The target is pyridoxine/pyridoxamine 5'-phosphate oxidase from Cyclobacteriaceae.

Target sequence: MLFEAINSIEEVFSEVIHELHRGALDRKHPFRFVVLSSLAGPDLESRYVVLRKVGKNLSFFFYTDSRSSKVSQLNSENRTSLLFFHPQKRVQIRVNGKAILHHQNDTSLKHWKNVQGEAQKAYNSTLSPGTEIKDPQEAFHWKEDLSNPVNFCVIEIQPDQIESLQLNGLEHLRIGFSLLEGEWQGKWLVP

Starting minibinder: DDEESEEERNMFWEMFEYFVDEGNFSAIRNLLRYLKQKGYYKVFFEIFEIFEFLFGISFEEILR

Folding the sequences together gives this model.
């Protein structure tokens, strides 16, 4: 379990934030793999993305290829939702917010330096995402100049709502957090 | 026979995460087959467990 009914709202918020940071730091943590939802015209689309960083102001950072459909979708409508699930702690965390796309700007270049040199080759592949390959080595057909990450895009999500639902024995616990005038305020909710 | 170097391990993890981000499940399956063929069993099982959990792919599907 991540929190208990005897915890204060402030303690629950601290535990939720701490667990989200663990997801960004540990490749095997369940929060590393996140469902991101975006609008595709009249439709909704969801897919897994990898949580790369949780910033000081609780911004969430994801990496993607600028040619992907999720980039065009978030560019058209920046409202988005993230869904995290921890099967051992039996907790779901939903985050609502707005996406900011960074491509060939100071932020994307800063994050590009965090991608290790050999891994940078994946983003500089001459093959677009979704191209069929027979051998993973075929995805390494890339340009030699890695200093200009033309396809690398960073999705920054600035949250305004967080909801936690935990299966807690026979009693489920639900708590909502809203960002109001720069301050997170929480309240217990009916599960 | 020998397990991957730390550099190789990190590359395989970054490839997997890139393929997840871009929804390239064919590439993930091919990566896993490659890892198994080359004897990189530790990173193979680590990535396979996550891929199976998220997407329901069976071990048999990887072996084919």
């Amino acid at each position: 379990m991540l929190f208990e009914a005897i915890n204060s709202i402030e303690e629950v918020f601290s535990e939720v934030i701490h667990e989200l940071h663990r997801g960004a730091l540990d490749r095997k943590h369940p929060f590393r793999f996140v469902v991101l939802s975006s609008l595709a015209g009249p439709d909704l689309e969801s897919r897994y993305v990898v949580l790369r960083k949780v910033g000081k102001n609780l911004s969430f950072f994801f990496y993607t290829d600028s040619r992907s459909s999720k980039v065009s979708q978030l560019n058209s409508e920046n409202r988005t939702s993230l869904l995290f699930f921890h099967p051992q702690k039996r907790v779901q965390i939903r985050v609502n917010g707005k996406a900011i796309l960074h491509h060939q700007n100071d932020t994307s270049l800063k994050h590009w330096k965090n991608v290790q040199g050999e891994a940078q080759k994946a983003y500089n592949s001459t093959l677009s995402p979704g191209t069929e390959i027979k051998d993973p080595q075929e995805a390494f057909h890339w340009k030699e100049d890695l200093s200009n990450p033309v396809n690398f895009c960073v999705i920054e999500i600035q949250p305004d709502q967080i909801e936690s639902l935990q299966l807690n024995g026979l009693e489920h616990l639900r708590i909502g957090f809203s960002l109001l005038e720069g301050e997170w305020q929480g309240k217990w909710l009916v599960p | 026979d020998d397990e991957e170097s730390e550099e190789e391990r990190n590359m395989f993890w970054e490839m997997f995460e890139y393929f997840v981000d871009e929804g390239n499940f064919s590439a993930i399956r091919n990566l896993l087959r490659y890892l198994k063929q080359k004897g990189y069993y530790k990173v193979f099982f680590e990535i396979f467990e996550i891929f199976e959990f998220l997407f329901g792919i069976s071990f048999e599907e990887i072996l084919r």

Nothing here has been measured: all structures and effects on binding are a model's predictions.

The first step makes the swaps Y18F, E22Q and I50H. Binder Tyr18 rests on target Ala122 and Tyr123, and binder Ile50 on target Phe33. Binder Glu22 hydrogen-bonds to the target's Thr64 and Asp65 backbone and forms a salt bridge with its Lys70. Predicted affinity falls, so the starting design remains the parent, the best design so far. Phe18 keeps the ring contacts and His50 adds a hydrogen bond to the backbone of target Lys28, but Gln22 touches only target Pro129. Losing the glutamate's polar bonds is the likeliest cost, though no swap is tested alone.

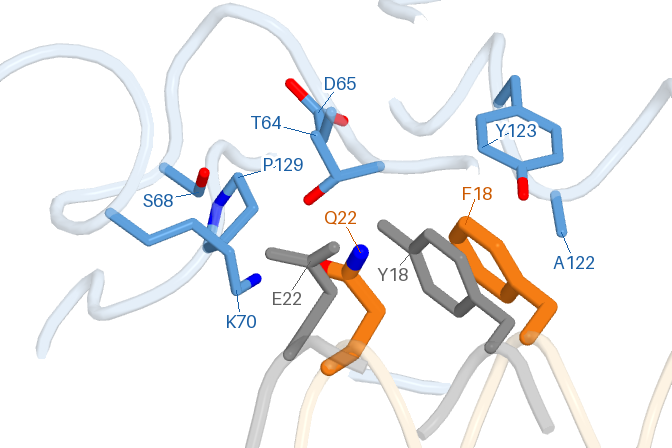
E22Q and Y18F near target Thr64, Lys70 and Tyr123, with old side chains gray, new ones orange and target residues blue. Each close-up shows one of several predicted models, with close polar atoms joined by dashes; the text goes by what most predictions agree on, which may be fewer bonds.

Next come E17N, Y18H and E46K. Binder Glu17 forms salt bridges with target Arg27, Arg32 and Arg52, binder Glu46 pairs with target Lys28, and Tyr18 lies against target Ala122 and Tyr123. Computed binding goes down. Asn17 retains only a contact with target Val50, His18 merely grazes the surface, and Lys46 puts a positive charge beside target Lys28. This basic patch probably needs acidic partners, although weaker packing at position 18 may also count.

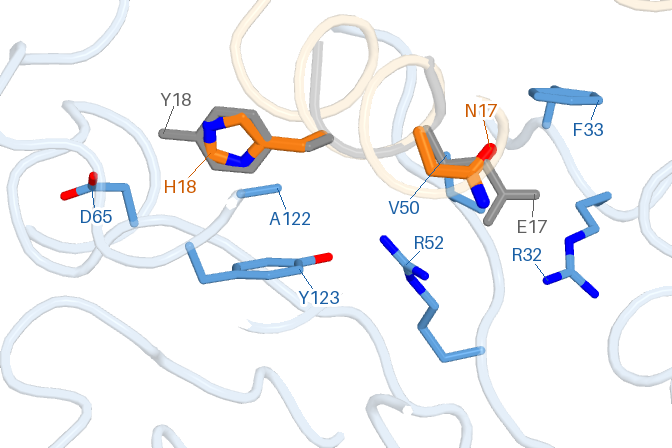
E17N and Y18H with target Arg32, Val50, Arg52 and Tyr123.

The following step combines M11N, E14A and I57V. Binder Met11 touches target Glu118 and Phe140, Glu14 pairs with target Arg27 and touches target Ala119, and Ile57 sits in a loop with no lasting contact. Predicted affinity rises, and all three swaps enter the parent. Asn11 still meets target Glu118, Ala14 lies against target Gln116, and Val57 stays clear. The contacts do not explain the gain, but they suggest that the Glu14 salt bridge is dispensable.

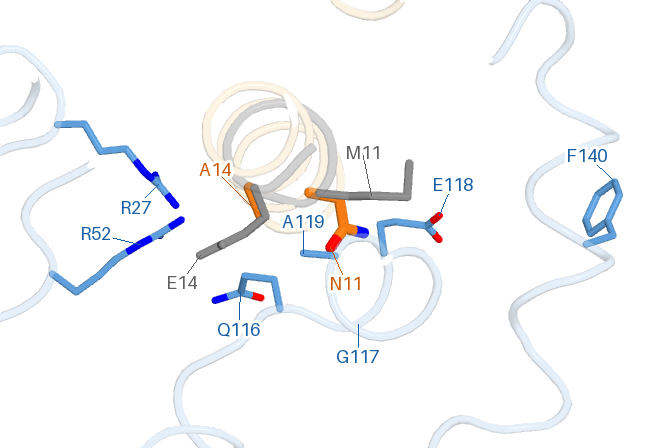
E14A and M11N with target Arg27, Gln116, Glu118 and Phe140.

E17M and L54M replace binder Glu17, now paired with target Arg32 and Arg52, and binder Leu54, which sits on target Phe33 and Tyr48. Predicted binding is reduced. Met54 keeps the leucine's partners, while Met17 lies against target Val50 and Arg52 with no charge to offer. Packing seems a poor substitute for those salt bridges.

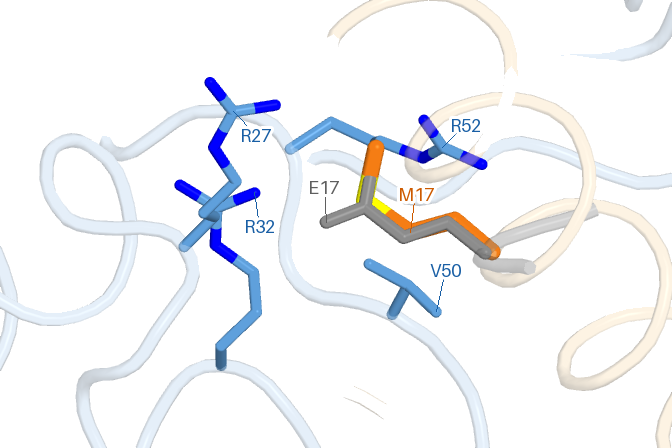
E17M among target Arg27, Arg32, Val50 and Arg52.

In the step with R9W, W13E and S26R, binder Arg9 starts near the like charge of target Lys28, Trp13 covers target Arg27 and Lys28, and Ser26 has no regular partner. Predicted affinity is far lower. Glu13 gains a salt bridge to target Arg27, but binder Asn10 loses its hydrogen bond to that residue, and neither Trp9 nor Arg26 engages the target. A broad ring against these long basic side chains may be worth more than another charge pair.

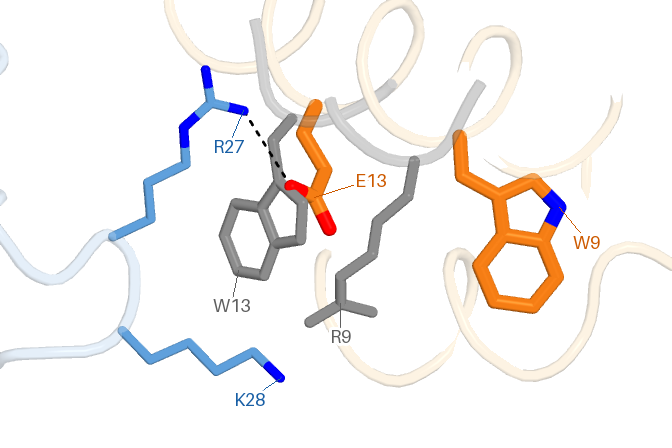
W13E and R9W beside target Arg27 and Lys28.

W13L and A27L change that same tryptophan and binder Ala27, which has no stable contact in this parent. The pair is predicted to diminish binding. Leu27 reaches target Ile133, but Leu13 touches target Arg27 without reaching Lys28, and the hydrogen bond from binder Asn10 disappears again. Leucine is plausibly too small to replace the indole.

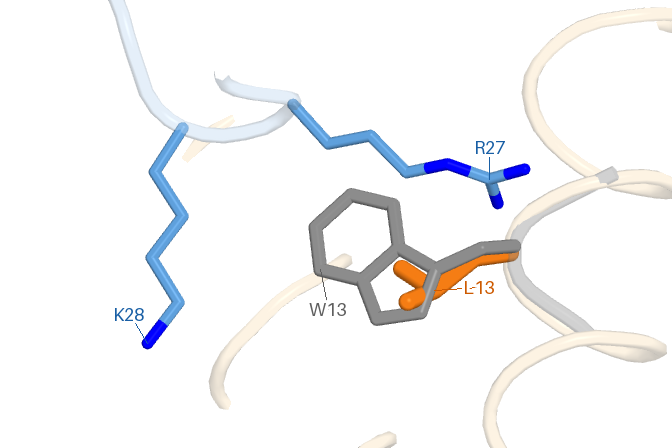
W13L beside target Arg27 and Lys28.

Another step joins E17M to F55W, changing the binder glutamate that pairs with target Arg32 and Arg52 and the phenylalanine that meets target Tyr48. Predicted affinity falls. Trp55 stays on Tyr48 and binder Tyr18 gains a hydrogen bond to target Asp65, yet Met17 again gives up the salt bridges. That loss is common to every replacement of Glu17, making it the probable cause.

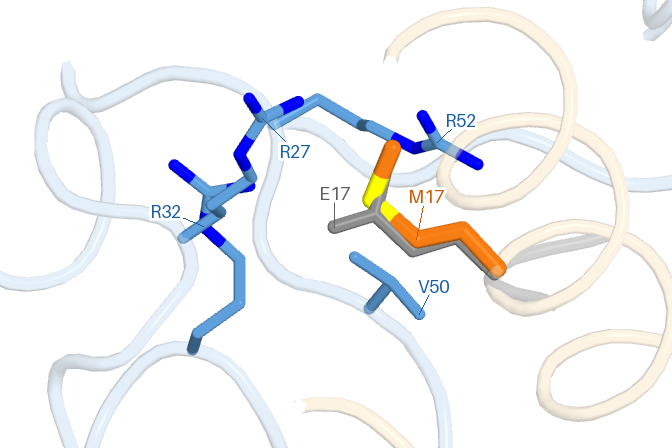
E17M with target Arg27, Arg32, Val50 and Arg52.

Y18I and L54A alter the binder's ring on target Ala122 and Tyr123 and its leucine on target Phe33 and Tyr48. Computed binding goes down sharply. The binder shifts, leaving Ile18 on target Ala119 and Ala54 on Tyr48 alone, and binder Glu22 loses its hydrogen bonds to target Thr64 and Asp65. One or both of the larger side chains likely help hold the binder where those bonds can form.

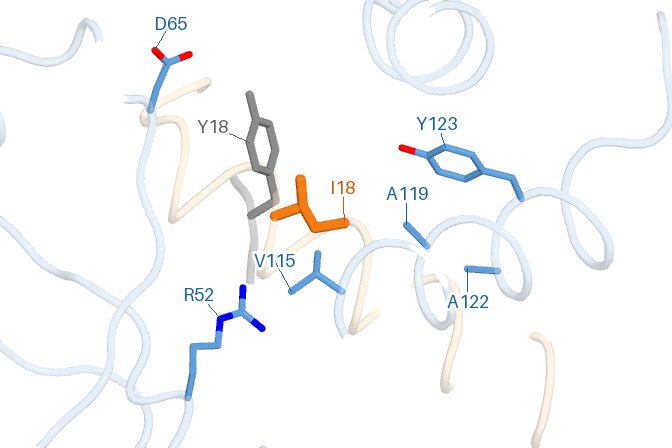
Y18I near target Ala119, Ala122 and Tyr123.

I50M and F55Y both lie in the binder's third helix, where Ile50 touches target Phe33 and Phe55 touches target Tyr48. Predicted affinity is lower than the parent's. Both contacts survive and Met50 also reaches target Lys28, while binder Val20 loses touch with target Val50. With other contacts gained elsewhere, no clear cause emerges.

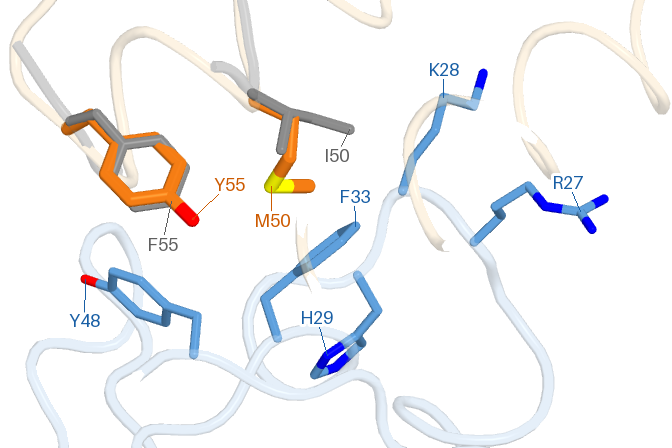
I50M and F55Y with target Lys28, Phe33 and Tyr48.

W13D, A14Y and V20W run along the binder's first helix. Trp13 covers target Arg27 and Lys28, Ala14 meets target Gln116, and Val20 sits among target Phe33, Tyr48 and Val50. Predicted binding is greatly reduced. The model cannot place the binder reliably, so there are no new contacts to read. Crowding from the added rings and removal of Trp13 are both possible reasons.

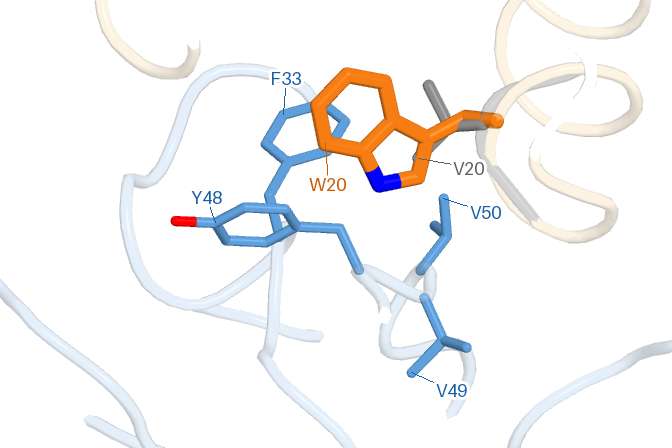
V20W with target Phe33, Tyr48 and Val50.

The next step pairs L35I, at a second-helix position with no lasting target contact, with F55Y, at the binder ring on target Tyr48. Predicted binding is improved, and both swaps are carried forward. Tyr55 keeps that contact, Ile35 makes none, and binder Met15 now touches target Ala119. Since F55Y also appears in the unfavorable pairing with I50M, a subtle repacking by Ile35 is plausible, but neither swap is isolated.

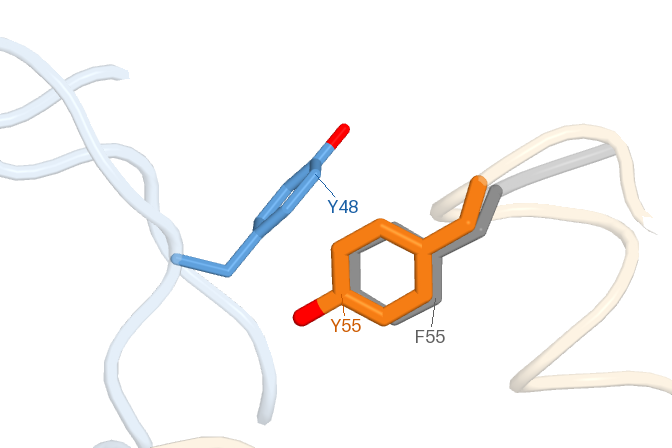
F55Y beside target Tyr48.

V20I and F25L follow, with binder Val20 resting on target Tyr48 and Val50 and binder Phe25 off the interface. Together they are predicted to boost binding, and this design becomes the parent. Ile20 has the same partners as the valine, and Leu25 has none. An extra carbon may fill the hydrophobic patch more snugly, though Leu25 could act through the binder's fold.

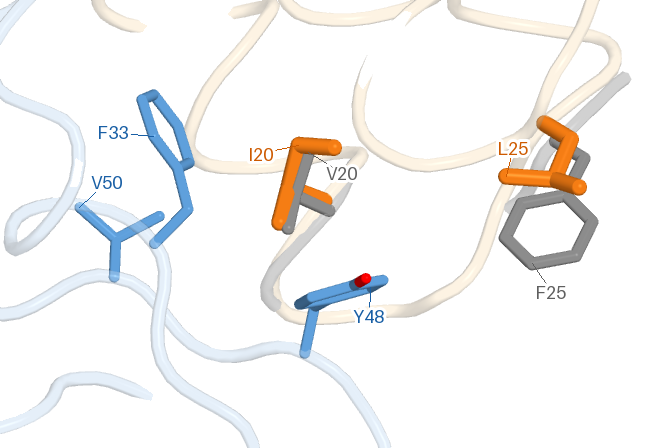
V20I and F25L with target Phe33, Tyr48 and Val50.

E4P and E52H replace binder glutamates in the opening loop and third helix, neither in steady contact with the target. Predicted binding is essentially unchanged, and the parent stays. The new residues make no contacts either, suggesting that acidic charge matters mainly where it meets a partner.

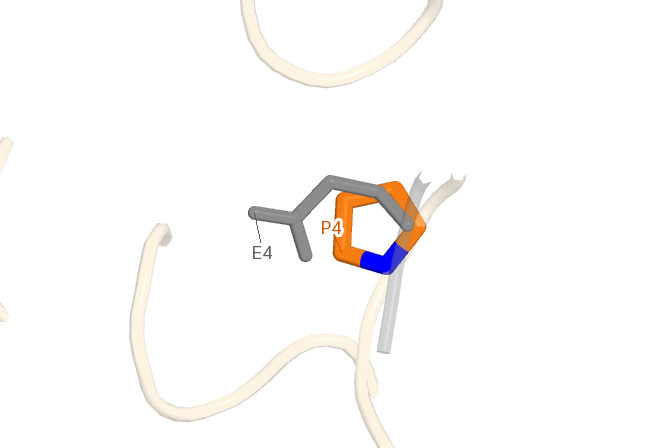
E4P, with no target residue close enough to draw.

Q37S, E52H and F59E change positions in the binder's second, third and fourth helices that lack target partners. Computed binding holds about level, and the swaps are set aside. None of the replacements engages the target, which probably accounts for the result.

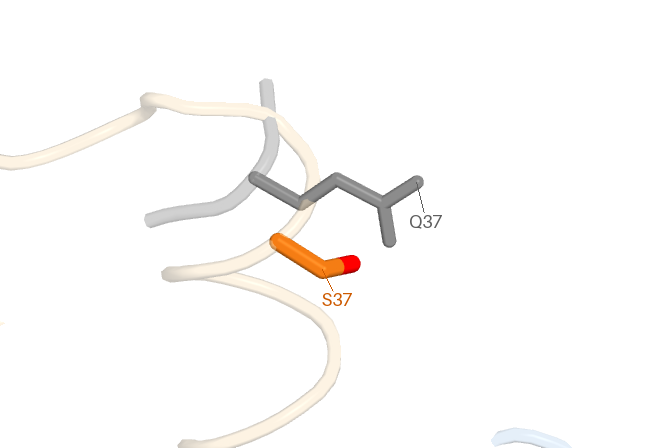
Q37S, with no target residue in range.

Q37S is then paired with R64Q at the binder's C-terminus; neither original residue has a lasting target contact. Predicted affinity stays about the same, as Ser37 and Gln64 also remain off the interface. The parent is retained.

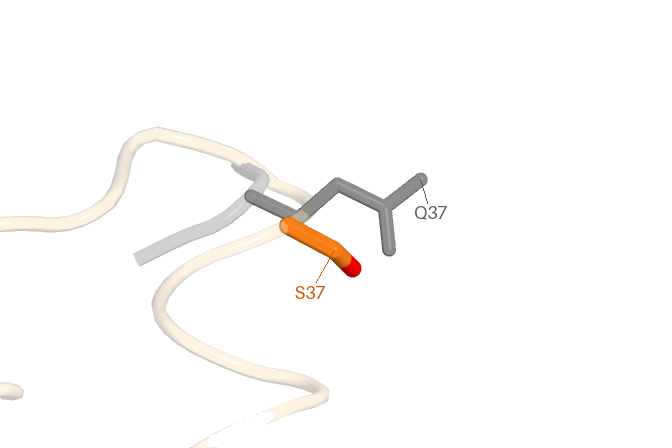
Q37S, shown without nearby target residues.

F19Y, Y41M and R64Q alter two binder aromatics and the terminal arginine, all without stable target contacts. Predicted binding shows no real change, so none is kept. No new contacts form, and the fold appears to tolerate these side chains.

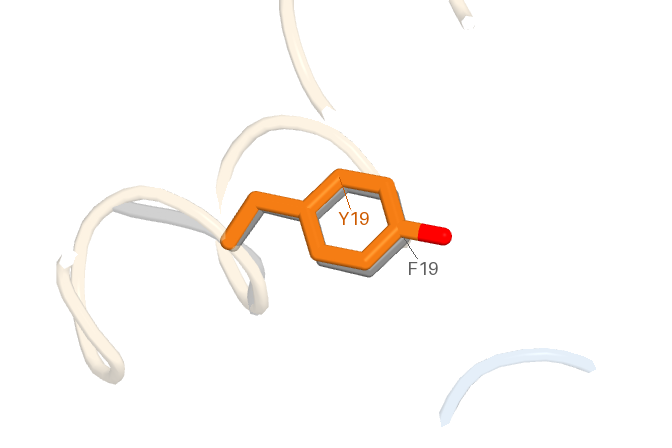
F19Y, with no target residue near enough to show.

N10Q and D21I change binder Asn10, which hydrogen-bonds to target Arg27, and binder Asp21, whose side chain bonds to the backbone of target Val50 and pairs with target Arg52. Predicted affinity falls. Gln10 preserves its bond. Ile21 touches target Val50 and Thr64 and keeps a backbone bond to target Lys70, but the carboxylate's interactions are gone. Binder Ile20 also leaves target Tyr48 and Val50, and binder Glu22 loses its bond to target Asp65, so Asp21 probably anchors this end of the helix.

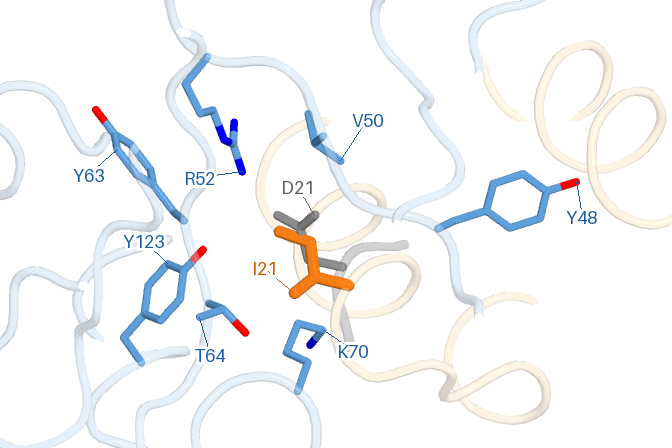
D21I with target Val50, Arg52, Thr64 and Lys70.

The best design carries M11N, E14A, V20I, F25L, L35I, F55Y and I57V. Its predicted affinity is far higher than the starting design's, and its interface is modelled with confidence.

Final sequence: DDEESEEERNNFWAMFEYFIDEGNLSAIRNLLRYIKQKGYYKVFFEIFEIFEFLYGVSFEEILR

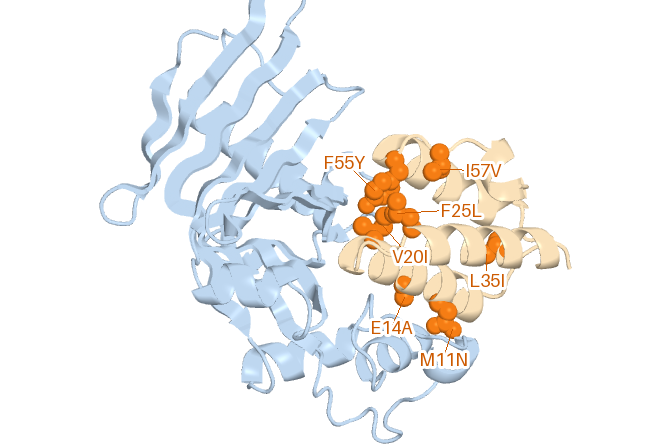
The final complex, with the target pale blue, the binder pale orange and side chains that differ from the start as orange spheres.

The predictions favor a binder whose first helix presents well-placed acids: Glu17 toward target Arg32 and Arg52, Asp21 toward target Arg52 and the Val50 backbone, and Glu22 toward target Thr64 and Asp65. They also favor large rings at binder positions 13 and 18, with tryptophan over target Arg27 and Lys28 and tyrosine on target Ala122 and Tyr123. The target's hydrophobic patch of Phe33, Tyr48 and Val50 is best served by medium aliphatic side chains at binder positions 20, 50 and 54, plus an aromatic at 55. Alanine suffices at binder position 14.

Because the swaps come in groups, these preferences are inferences. On that basis, the predictions argue against neutralizing the anchoring acids, shrinking binder Trp13, Tyr18 or Leu54, placing a positive charge at binder position 46 beside target Lys28, or putting bulky rings at binder positions 14 and 20. Steps confined to residues off the interface leave predicted binding about where it is.